User: The target is an acyl carrier protein from Sphingomonas: MLDRLGLGGDGDEIEAIEDVERDFHVKIETTTAIEWRTVGDVYNALLLVLPDYVKAQPTTWRRFCRALCQVTGDDPEAVGRDTILIGRPWGVIAGIRRLFGR

The starting design is a 72-residue minibinder: SEAEIAALKDRLKKLNLYHMRLRIYLEQVQYGGEPIDPKTGRPYTAAELQKLIDEVAAEIEKVKKELEAANQ

Modelled complex:
């Protein structure tokens, strides 16, 4: 199971949320976003605005993961509710990229 | 107008999400992590993050007041 999403660039968390909103045709309320840490936190926020018939579909979780992962290219099948939203590894990946000249 | 209200709501959404990212980074620093600013390639400090959080919180309140006024 994926420990963390590859979000952490400038504004990519906004793009990820907007991709979800676009896919589900809803506006996710962000008033509690200060409390969000995991993919499950965003999913719970999505559930608050989804119609009941959409929430009842067994495929809604994977549909959400596919939309959320569009900007980073993470594998949506590997995403769990405890996957950390802002998951760029602490100090390591940015350093590796600089060393390899990217 | 509806356009002004939509723009303010969009701005508020973006500020709320940025605020979330800064808070997560501050927690990482407090646990010994080194979250990297992707624009500079250098780690944030806790003091820097707290200052940014305070500035974003103030901007959020400003936008909320503008939104309230636009609804009158």
């Amino acid at each position: 199971m994926l420990d963390r999403l590859g979000l952490g660039g400038d504004g990519d968390e906004i793009e990820a949320i907007e991709d979800v909103e676009r896919d589900f045709h809803v506006k996710i309320e962000t008033t509690t976003a200060i409390e969000w840490r995991t993919v499950g936190d965003v999913y719970n926020a999505l559930l608050l605005v989804l119609p009941d018939y959409v929430k009842a579909q067994p495929t809604t979780w994977r549909r959400f993961c596919r939309a959320l992962c569009q900007v980073t290219g993470d594998d949506p099948e590997a995403v769990g509710r405890d996957t950390i939203l802002i998951g760029r590894p602490w100090g390591v990946i940015a350093g590796i990229r600089r060393l390899f000249g990217r | 107008s509806e356009a002004e209200i939509a723009a303010l709501k969009d701005r508020l959404k973006k500020l709320n999400l940025y605020h979330m990212r800064l808070r997560i980074y501050l927690e990482q620093v407090q646990y010994g992590g080194e979250p990297i600013d992707p624009k500079t390639g250098r780690p944030y400090t806790a003091a820097e993050l707290q200052k940014l959080i305070d500035e974003v919180a103030a901007e959020i309140e400003k936008v909320k007041k503008e939104l309230e006024a636009a609804n009158q």

Where does it sit on the target?

Advisor: Its first helix covers a hydrophobic patch that includes target I14, I17, W36 and I86, bordered by the target's T30 and acidic E13, E18 and E21. All structures and outcomes here are computed predictions, untested by experiment. Each mutant of the binder is made from, and compared with, the best design so far, called the reference.

User: Binder H19 rests against target I34. Is H19Y an improvement or a regression?

Advisor: Neither; predicted binding is on par, so the reference stands. Tyrosine keeps that contact, while binder M20 and R23 stop packing against target A33 and I34, respectively.

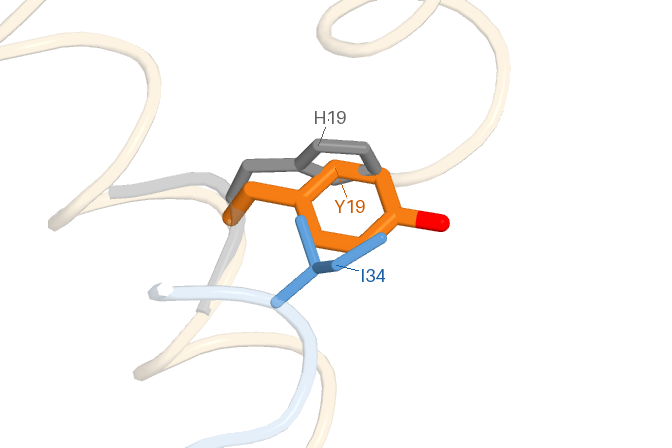
H19Y beside target I34, with the old side chain gray, the new one orange and the target blue. Throughout, dashed lines are the polar contacts of just the one model drawn; the description keeps to bonds found in a majority of the models.

User: Binder E34, in the loop, has no stable target contact. Does E34D retain, exceed or fall short of the reference's binding?

Advisor: It retains it in the prediction and is not adopted. The shorter acid finds no lasting partner either.

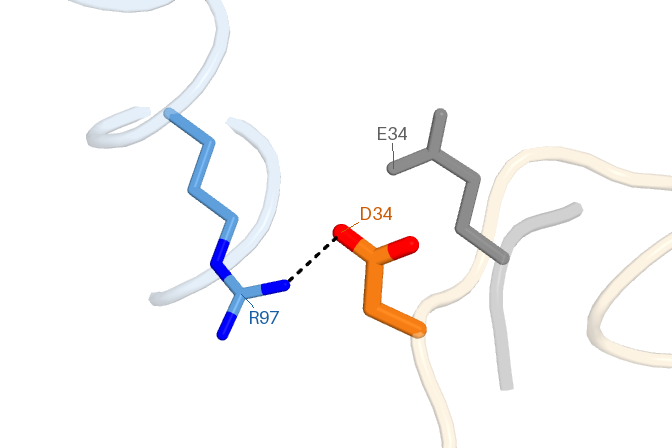
E34D shown with target R97.

User: Binder N16 lies against target T30 and hydrogen-bonds to its side chain and backbone. After N16A, is binding more or less avid?

Advisor: Less avid, the prediction says. The mutant cannot be placed reliably, so its contacts are unknown. Alanine's side chain cannot form those hydrogen bonds, which probably help anchor the helix.

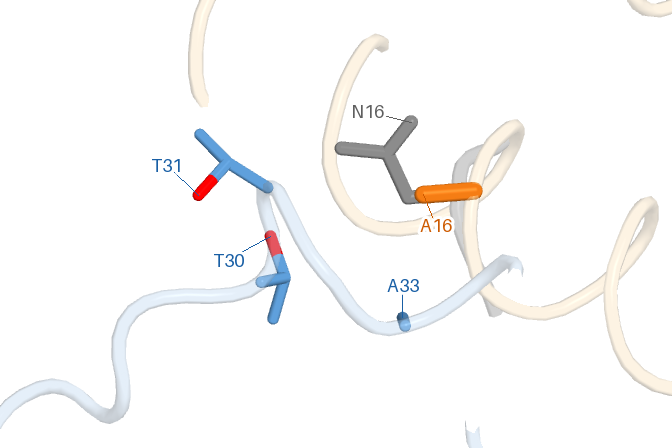
N16A with target T30, T31 and A33.

User: Binder K13 forms salt bridges with target E18 and E21, and binder R23 touches target I34 and hydrogen-bonds to its backbone. Does K13L/R23E weaken or strengthen the association?

Advisor: It greatly weakens the predicted association, and no dependable pose emerges. Removing two positive charges and adding a negative one plausibly suits this acidic surface poorly, but neither mutation can be blamed alone.

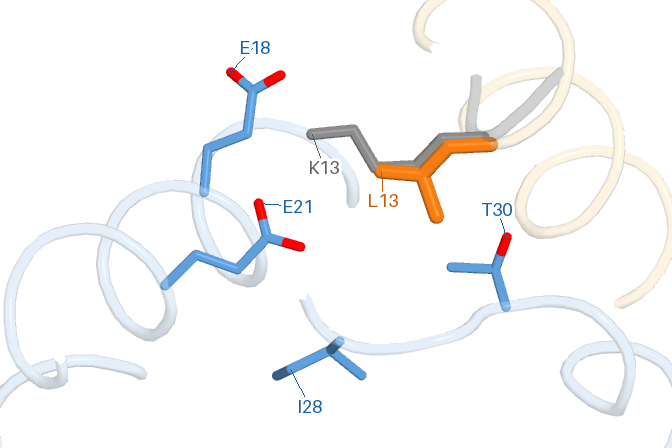
K13L, with the mutant laid onto the earlier pose, near target E18, E21 and T30.

User: In the binder's loop, P38 grazes target D10 and R42 has no steady partner. Is P38K/R42L a step forward or back?

Advisor: Neither; modelled binding is similar, and the starting design remains the reference. Binder K38 gains a salt bridge with target D10, while L42 stays unengaged. Competition from water may leave that ion pair worth little.

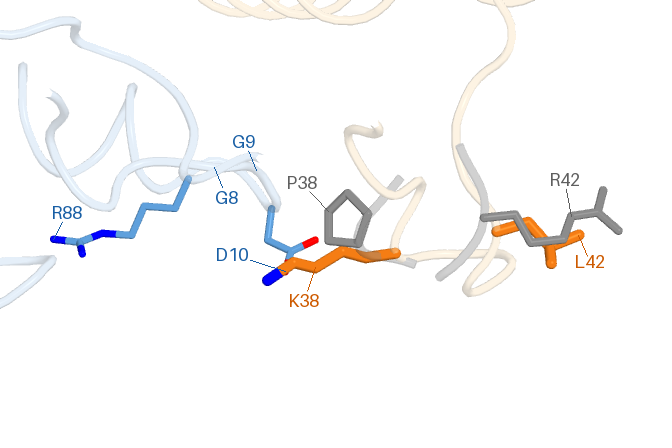
P38K/R42L with target G8, G9, D10 and R88.

User: Binder L17 nestles among target I14, I17, T30 and W36. Does L17I match, exceed or fall short of the reference?

Advisor: It exceeds it in predicted binding and becomes the reference. Isoleucine trades target W36 for E13 and keeps the other three, while binder R21 gains packing against target G8 and I86. Both side chains are hydrophobic and equal in size, so shape is the likely cause: isoleucine branches closer to the backbone.

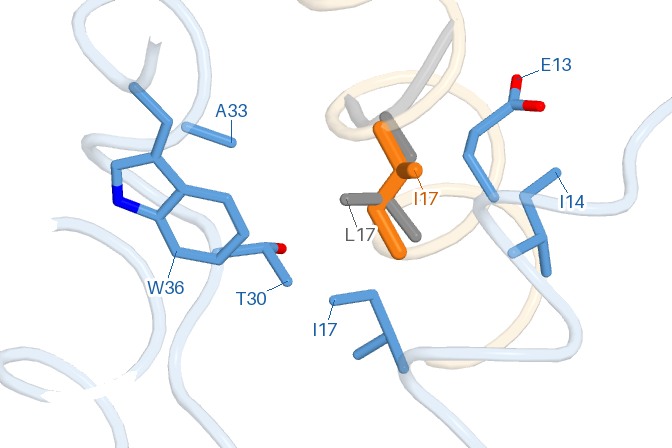
L17I among target E13, I14, I17, T30 and W36.

User: Binder R21 forms a salt bridge with target E13 and touches G8 and I86. Binder Y25 touches target I86 and hydrogen-bonds to the G8 backbone, and binder Q28 bonds to the target I86 backbone. Does R21V/Y25V/Q28M bind more or less avidly?

Advisor: More avidly, by prediction, and all three are carried forward. The pose shifts: V21 meets target E13 and I86, V25 meets target P89, and M28 reaches target R4 and P89. Binder R11 and Y18 gain hydrogen bonds to the backbones of target L99 and V92, respectively. Smaller, nonpolar side chains may let the helix settle against the target's C-terminal region, though no single mutation can take the credit.

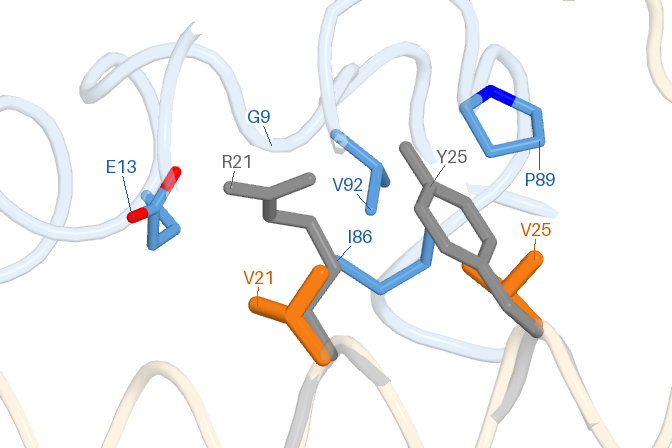
R21V/Y25V, with the old binder laid onto the new pose, near target E13, I86 and P89.

User: Binder N16 now hydrogen-bonds to the target T30 backbone, and binder V21 touches target E13 and I86. Does N16F/V21Q loosen or tighten binding?

Advisor: It is predicted to loosen it greatly, leaving no trustworthy pose. Phenylalanine cannot supply the hydrogen bond, and glutamine puts a polar group beside target I86; either or both could be responsible.

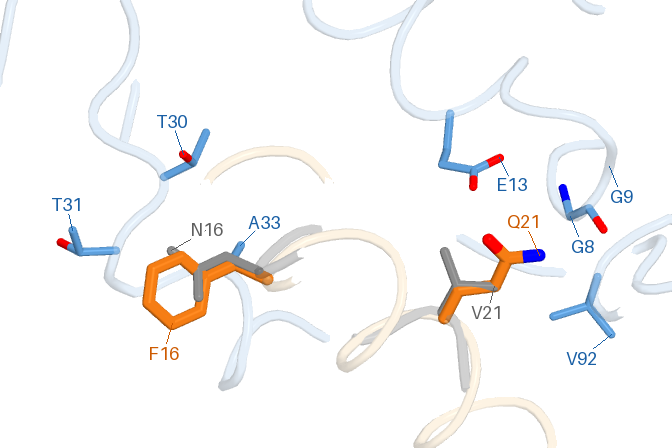
N16F/V21Q with target G9, E13, T30 and A33.

User: Binder R11 and N16 bond to the backbones of target L99 and T30, and binder E55 pairs with target R102. Is R11Y/N16Q/E55N an improvement or a regression?

Advisor: Neither in predicted binding, so it is set aside. Y11 lies against target L99 and R102, Q16 hydrogen-bonds to target T30, and N55 only brushes target F100. Keeping an amide at 16 seems to preserve its role, although gains and losses could be cancelling.

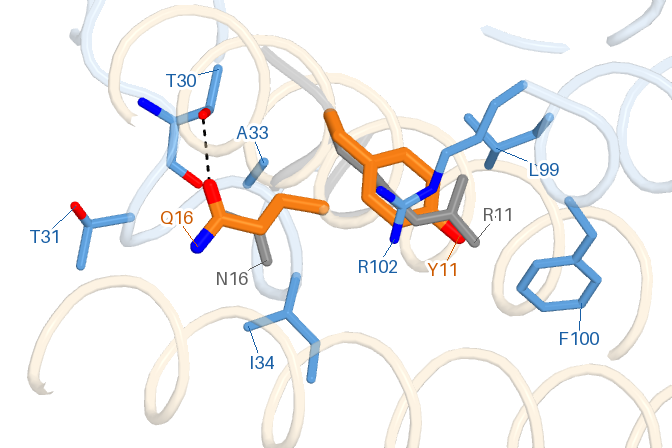
R11Y/N16Q with target T30, L99 and R102.

User: Binder V21 sits against target E13 and I86. Does V21Q alone retain, exceed or fall short of the reference's binding?

Advisor: It falls far short in the prediction. Glutamine keeps both neighbors and even hydrogen-bonds to target E13, but binder I17 loses target T30 and binder Y18 loses target V92. The amide may be costly to bury and appears to disturb nearby packing. This mutation could suffice to explain the N16F/V21Q result.

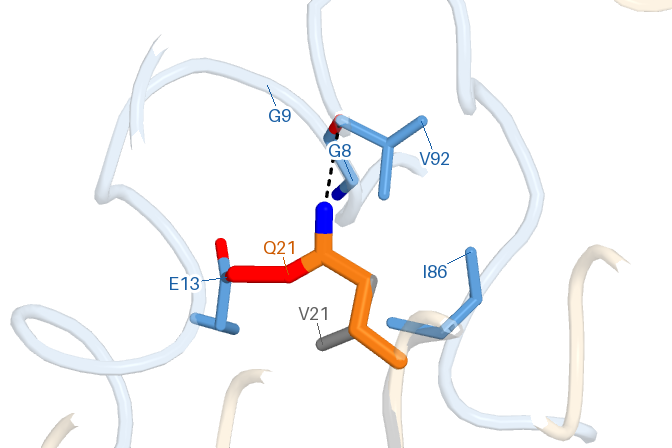
V21Q among target G8, G9, E13, I86 and V92.

User: Binder H19 touches target I34, V21 touches target E13 and I86, and V56 touches target F100. After H19Y/V21R/V56L, is binding more or less avid?

Advisor: Apparently neither; computed binding is unchanged, as is the reference. Y19 keeps target I34, and L56 adds target I96. R21 forms a salt bridge with target E13 and hydrogen-bonds to the target V92 backbone. That charge pairing may compensate for a long polar side chain in a way glutamine cannot, though the accompanying mutations may also contribute.

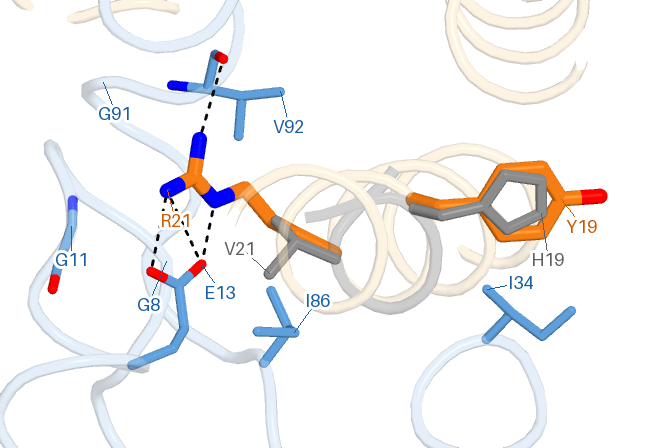
H19Y/V21R with target E13, I34, I86 and V92.

User: Binder V25 contacts target P89. Does V25F weaken or strengthen the association?

Advisor: It is predicted to do neither, so valine stays. The ring spreads across target P89, W90 and V92, but binder Y44 loses its hydrogen bonds to the target P89 and W90 backbones, and binder M28 loses target R4. These changes may offset one another.

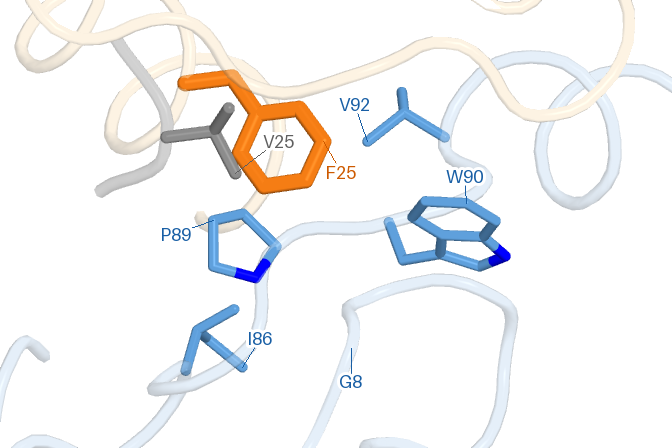
V25F beside target P89, W90 and V92.

User: Binder I36 skims target W90, and binder K39 sits near the similarly charged target R97. Is I36K/K39Q a gain or a loss?

Advisor: Neither; expected binding is on par, and the pair is not kept. K36 still only skims target W90, and Q39 has no persistent contact. Relieving that repulsion brings no evident benefit in this combination.

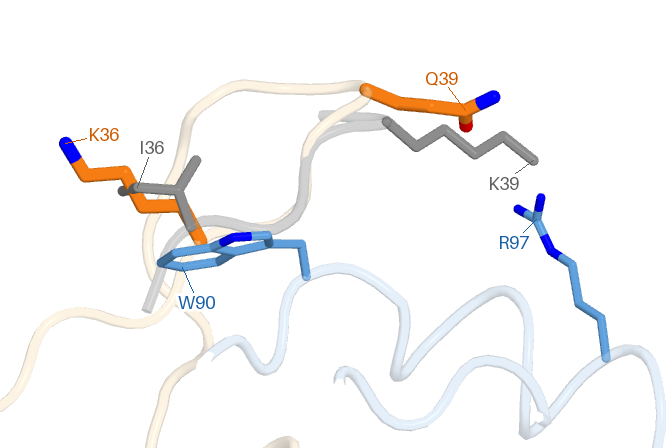
I36K/K39Q with target W90 and R97.

User: Binder H19 still rests on target I34. Does H19Y retain, exceed or fall short of the current reference's binding?

Advisor: It exceeds it in the prediction and is carried forward. Tyrosine again contacts target I34, binder I24 gains target I84, and binder Y44 loses two hydrogen bonds to the target backbone. These contacts do not clearly explain the gain. The same mutation is neutral in the starting design and brings no net gain alongside V21R/V56L, so its value seems to depend on its surroundings.

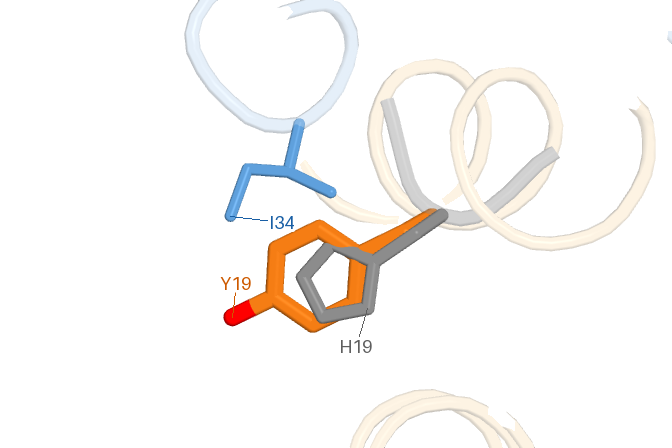
H19Y next to target I34.

User: Binder D10 has no steady contact in this reference. Does D10E bind more or less avidly?

Advisor: Modelled binding looks unchanged, so aspartate stays. The longer glutamate approaches target E18, a like charge, apparently at little cost.

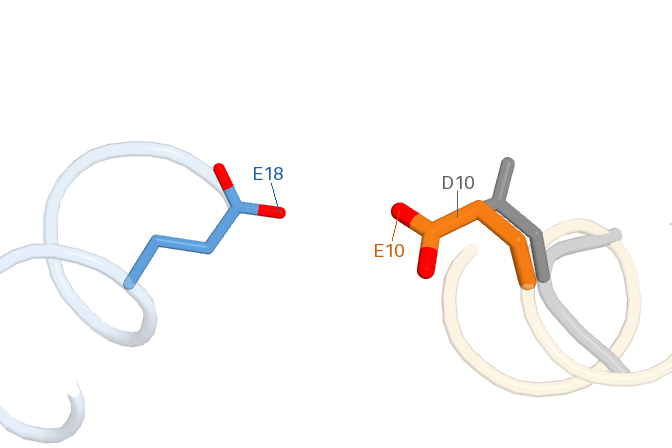
D10E near target E18.

User: Binder G33, in the loop, has no regular partner, while binder V56 leans on target F100. Does G33A/V56T weaken or strengthen binding?

Advisor: It strengthens predicted binding and becomes the reference. Binder A33 still lacks a partner, and T56 hardly reaches target F100, so their own contacts do not explain it. Elsewhere, binder M20 gains target I86, and binder L22 and V25 gain target V92. A subtle reseating of the helix is possible, but the two mutations' effects cannot be separated.

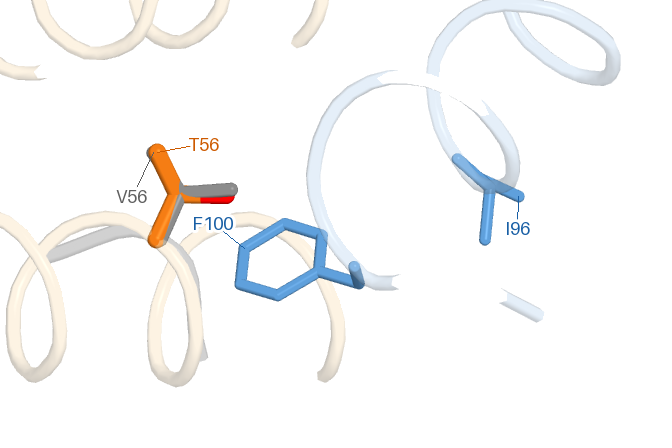
V56T with target I96 and F100.

User: Binder V21 now fits against target G9, E13 and I86. Is V21E an improvement or a regression?

Advisor: A predicted regression. Glutamate touches target I86 and V92 but places its charge beside target E13, and binder Y18 loses its hydrogen bonds to the target V92 and I96 backbones. Repulsion probably contributes, yet neutral glutamine also fares badly, suggesting a broader cost for polar groups that lack a salt bridge here.

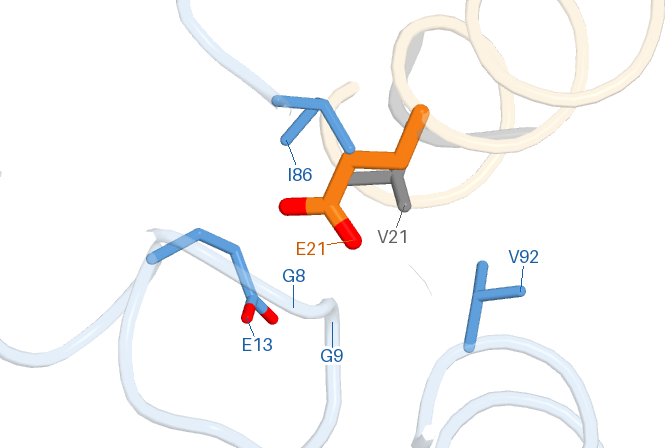
V21E among target G9, E13, I86 and V92.

User: Binder L22 touches target V92, and binder E55 forms a salt bridge with target R102. Does L22F/E55R match, exceed or fall short of the reference?

Advisor: It falls short in computed binding. F22 reaches target V92, I96 and L99, and R55 lies against target F100, but the salt bridge disappears, as do binder Y18's bonds to target V92 and I96. The ring may displace Y18, the charge reversal may hurt, or both.

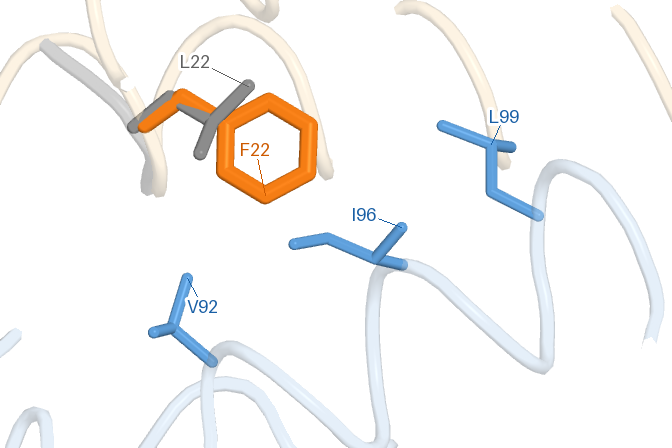
L22F beside target V92, I96 and L99.

User: Binder I17 is tucked against target E13, I14 and T30. Does I17Q weaken or strengthen the association?

Advisor: It sharply weakens the modelled association. Glutamine contacts target I14 and I17, while binder L22 and V25 lose target V92 and binder I24 loses target I84. A polar amide probably suits this hydrophobic patch poorly, unsettling packing farther along the helix.

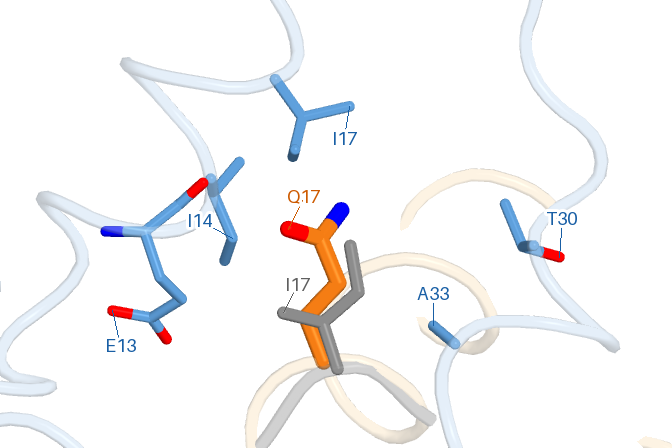
I17Q among target E13, I14, I17 and T30.

User: Which design is best overall?

Advisor: The one carrying L17I/H19Y/R21V/Y25V/Q28M/G33A/V56T. It has a confidently modelled interface and is predicted to bind far better than the starting design.

Its sequence is: SEAEIAALKDRLKKLNIYYMVLRIVLEMVQYGAEPIDPKTGRPYTAAELQKLIDETAAEIEKVKKELEAANQ

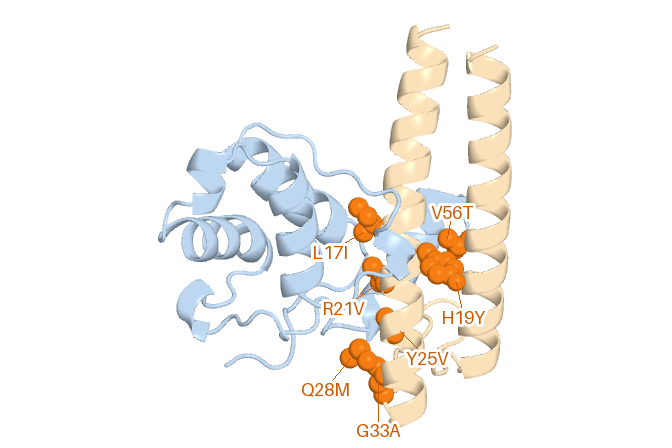
The final complex, with the target pale blue, the binder pale orange and side chains that differ from the start as orange spheres.

User: What does this target want from a binder?

Advisor: The predictions favor a first helix with a hydrophobic face and polar anchors around it. Binder position 17 does best with isoleucine, against target E13, I14 and T30. Valines at binder 21 and 25 and methionine at 28 work as a set around target I86 and P89. In that pose, tyrosine is favored at binder 19 beside target I34, and binder Y18 hydrogen-bonds to the target V92 and I96 backbones, though it is never itself mutated.

Around that face, they favor an amide at binder 16 for target T30. Keeping binder K13 for target E18 and E21 also looks prudent, though that evidence comes from a double mutant. Binder E55 pairs with target R102 but is replaceable in at least one combination.

They disfavor glutamine at binder 17, glutamine or glutamate at 21, alanine at 16, and the pairs K13L/R23E and L22F/E55R. Changing loop charges makes little predicted difference, and extra contacts from a larger side chain offer no assured gain when its neighbors lose theirs.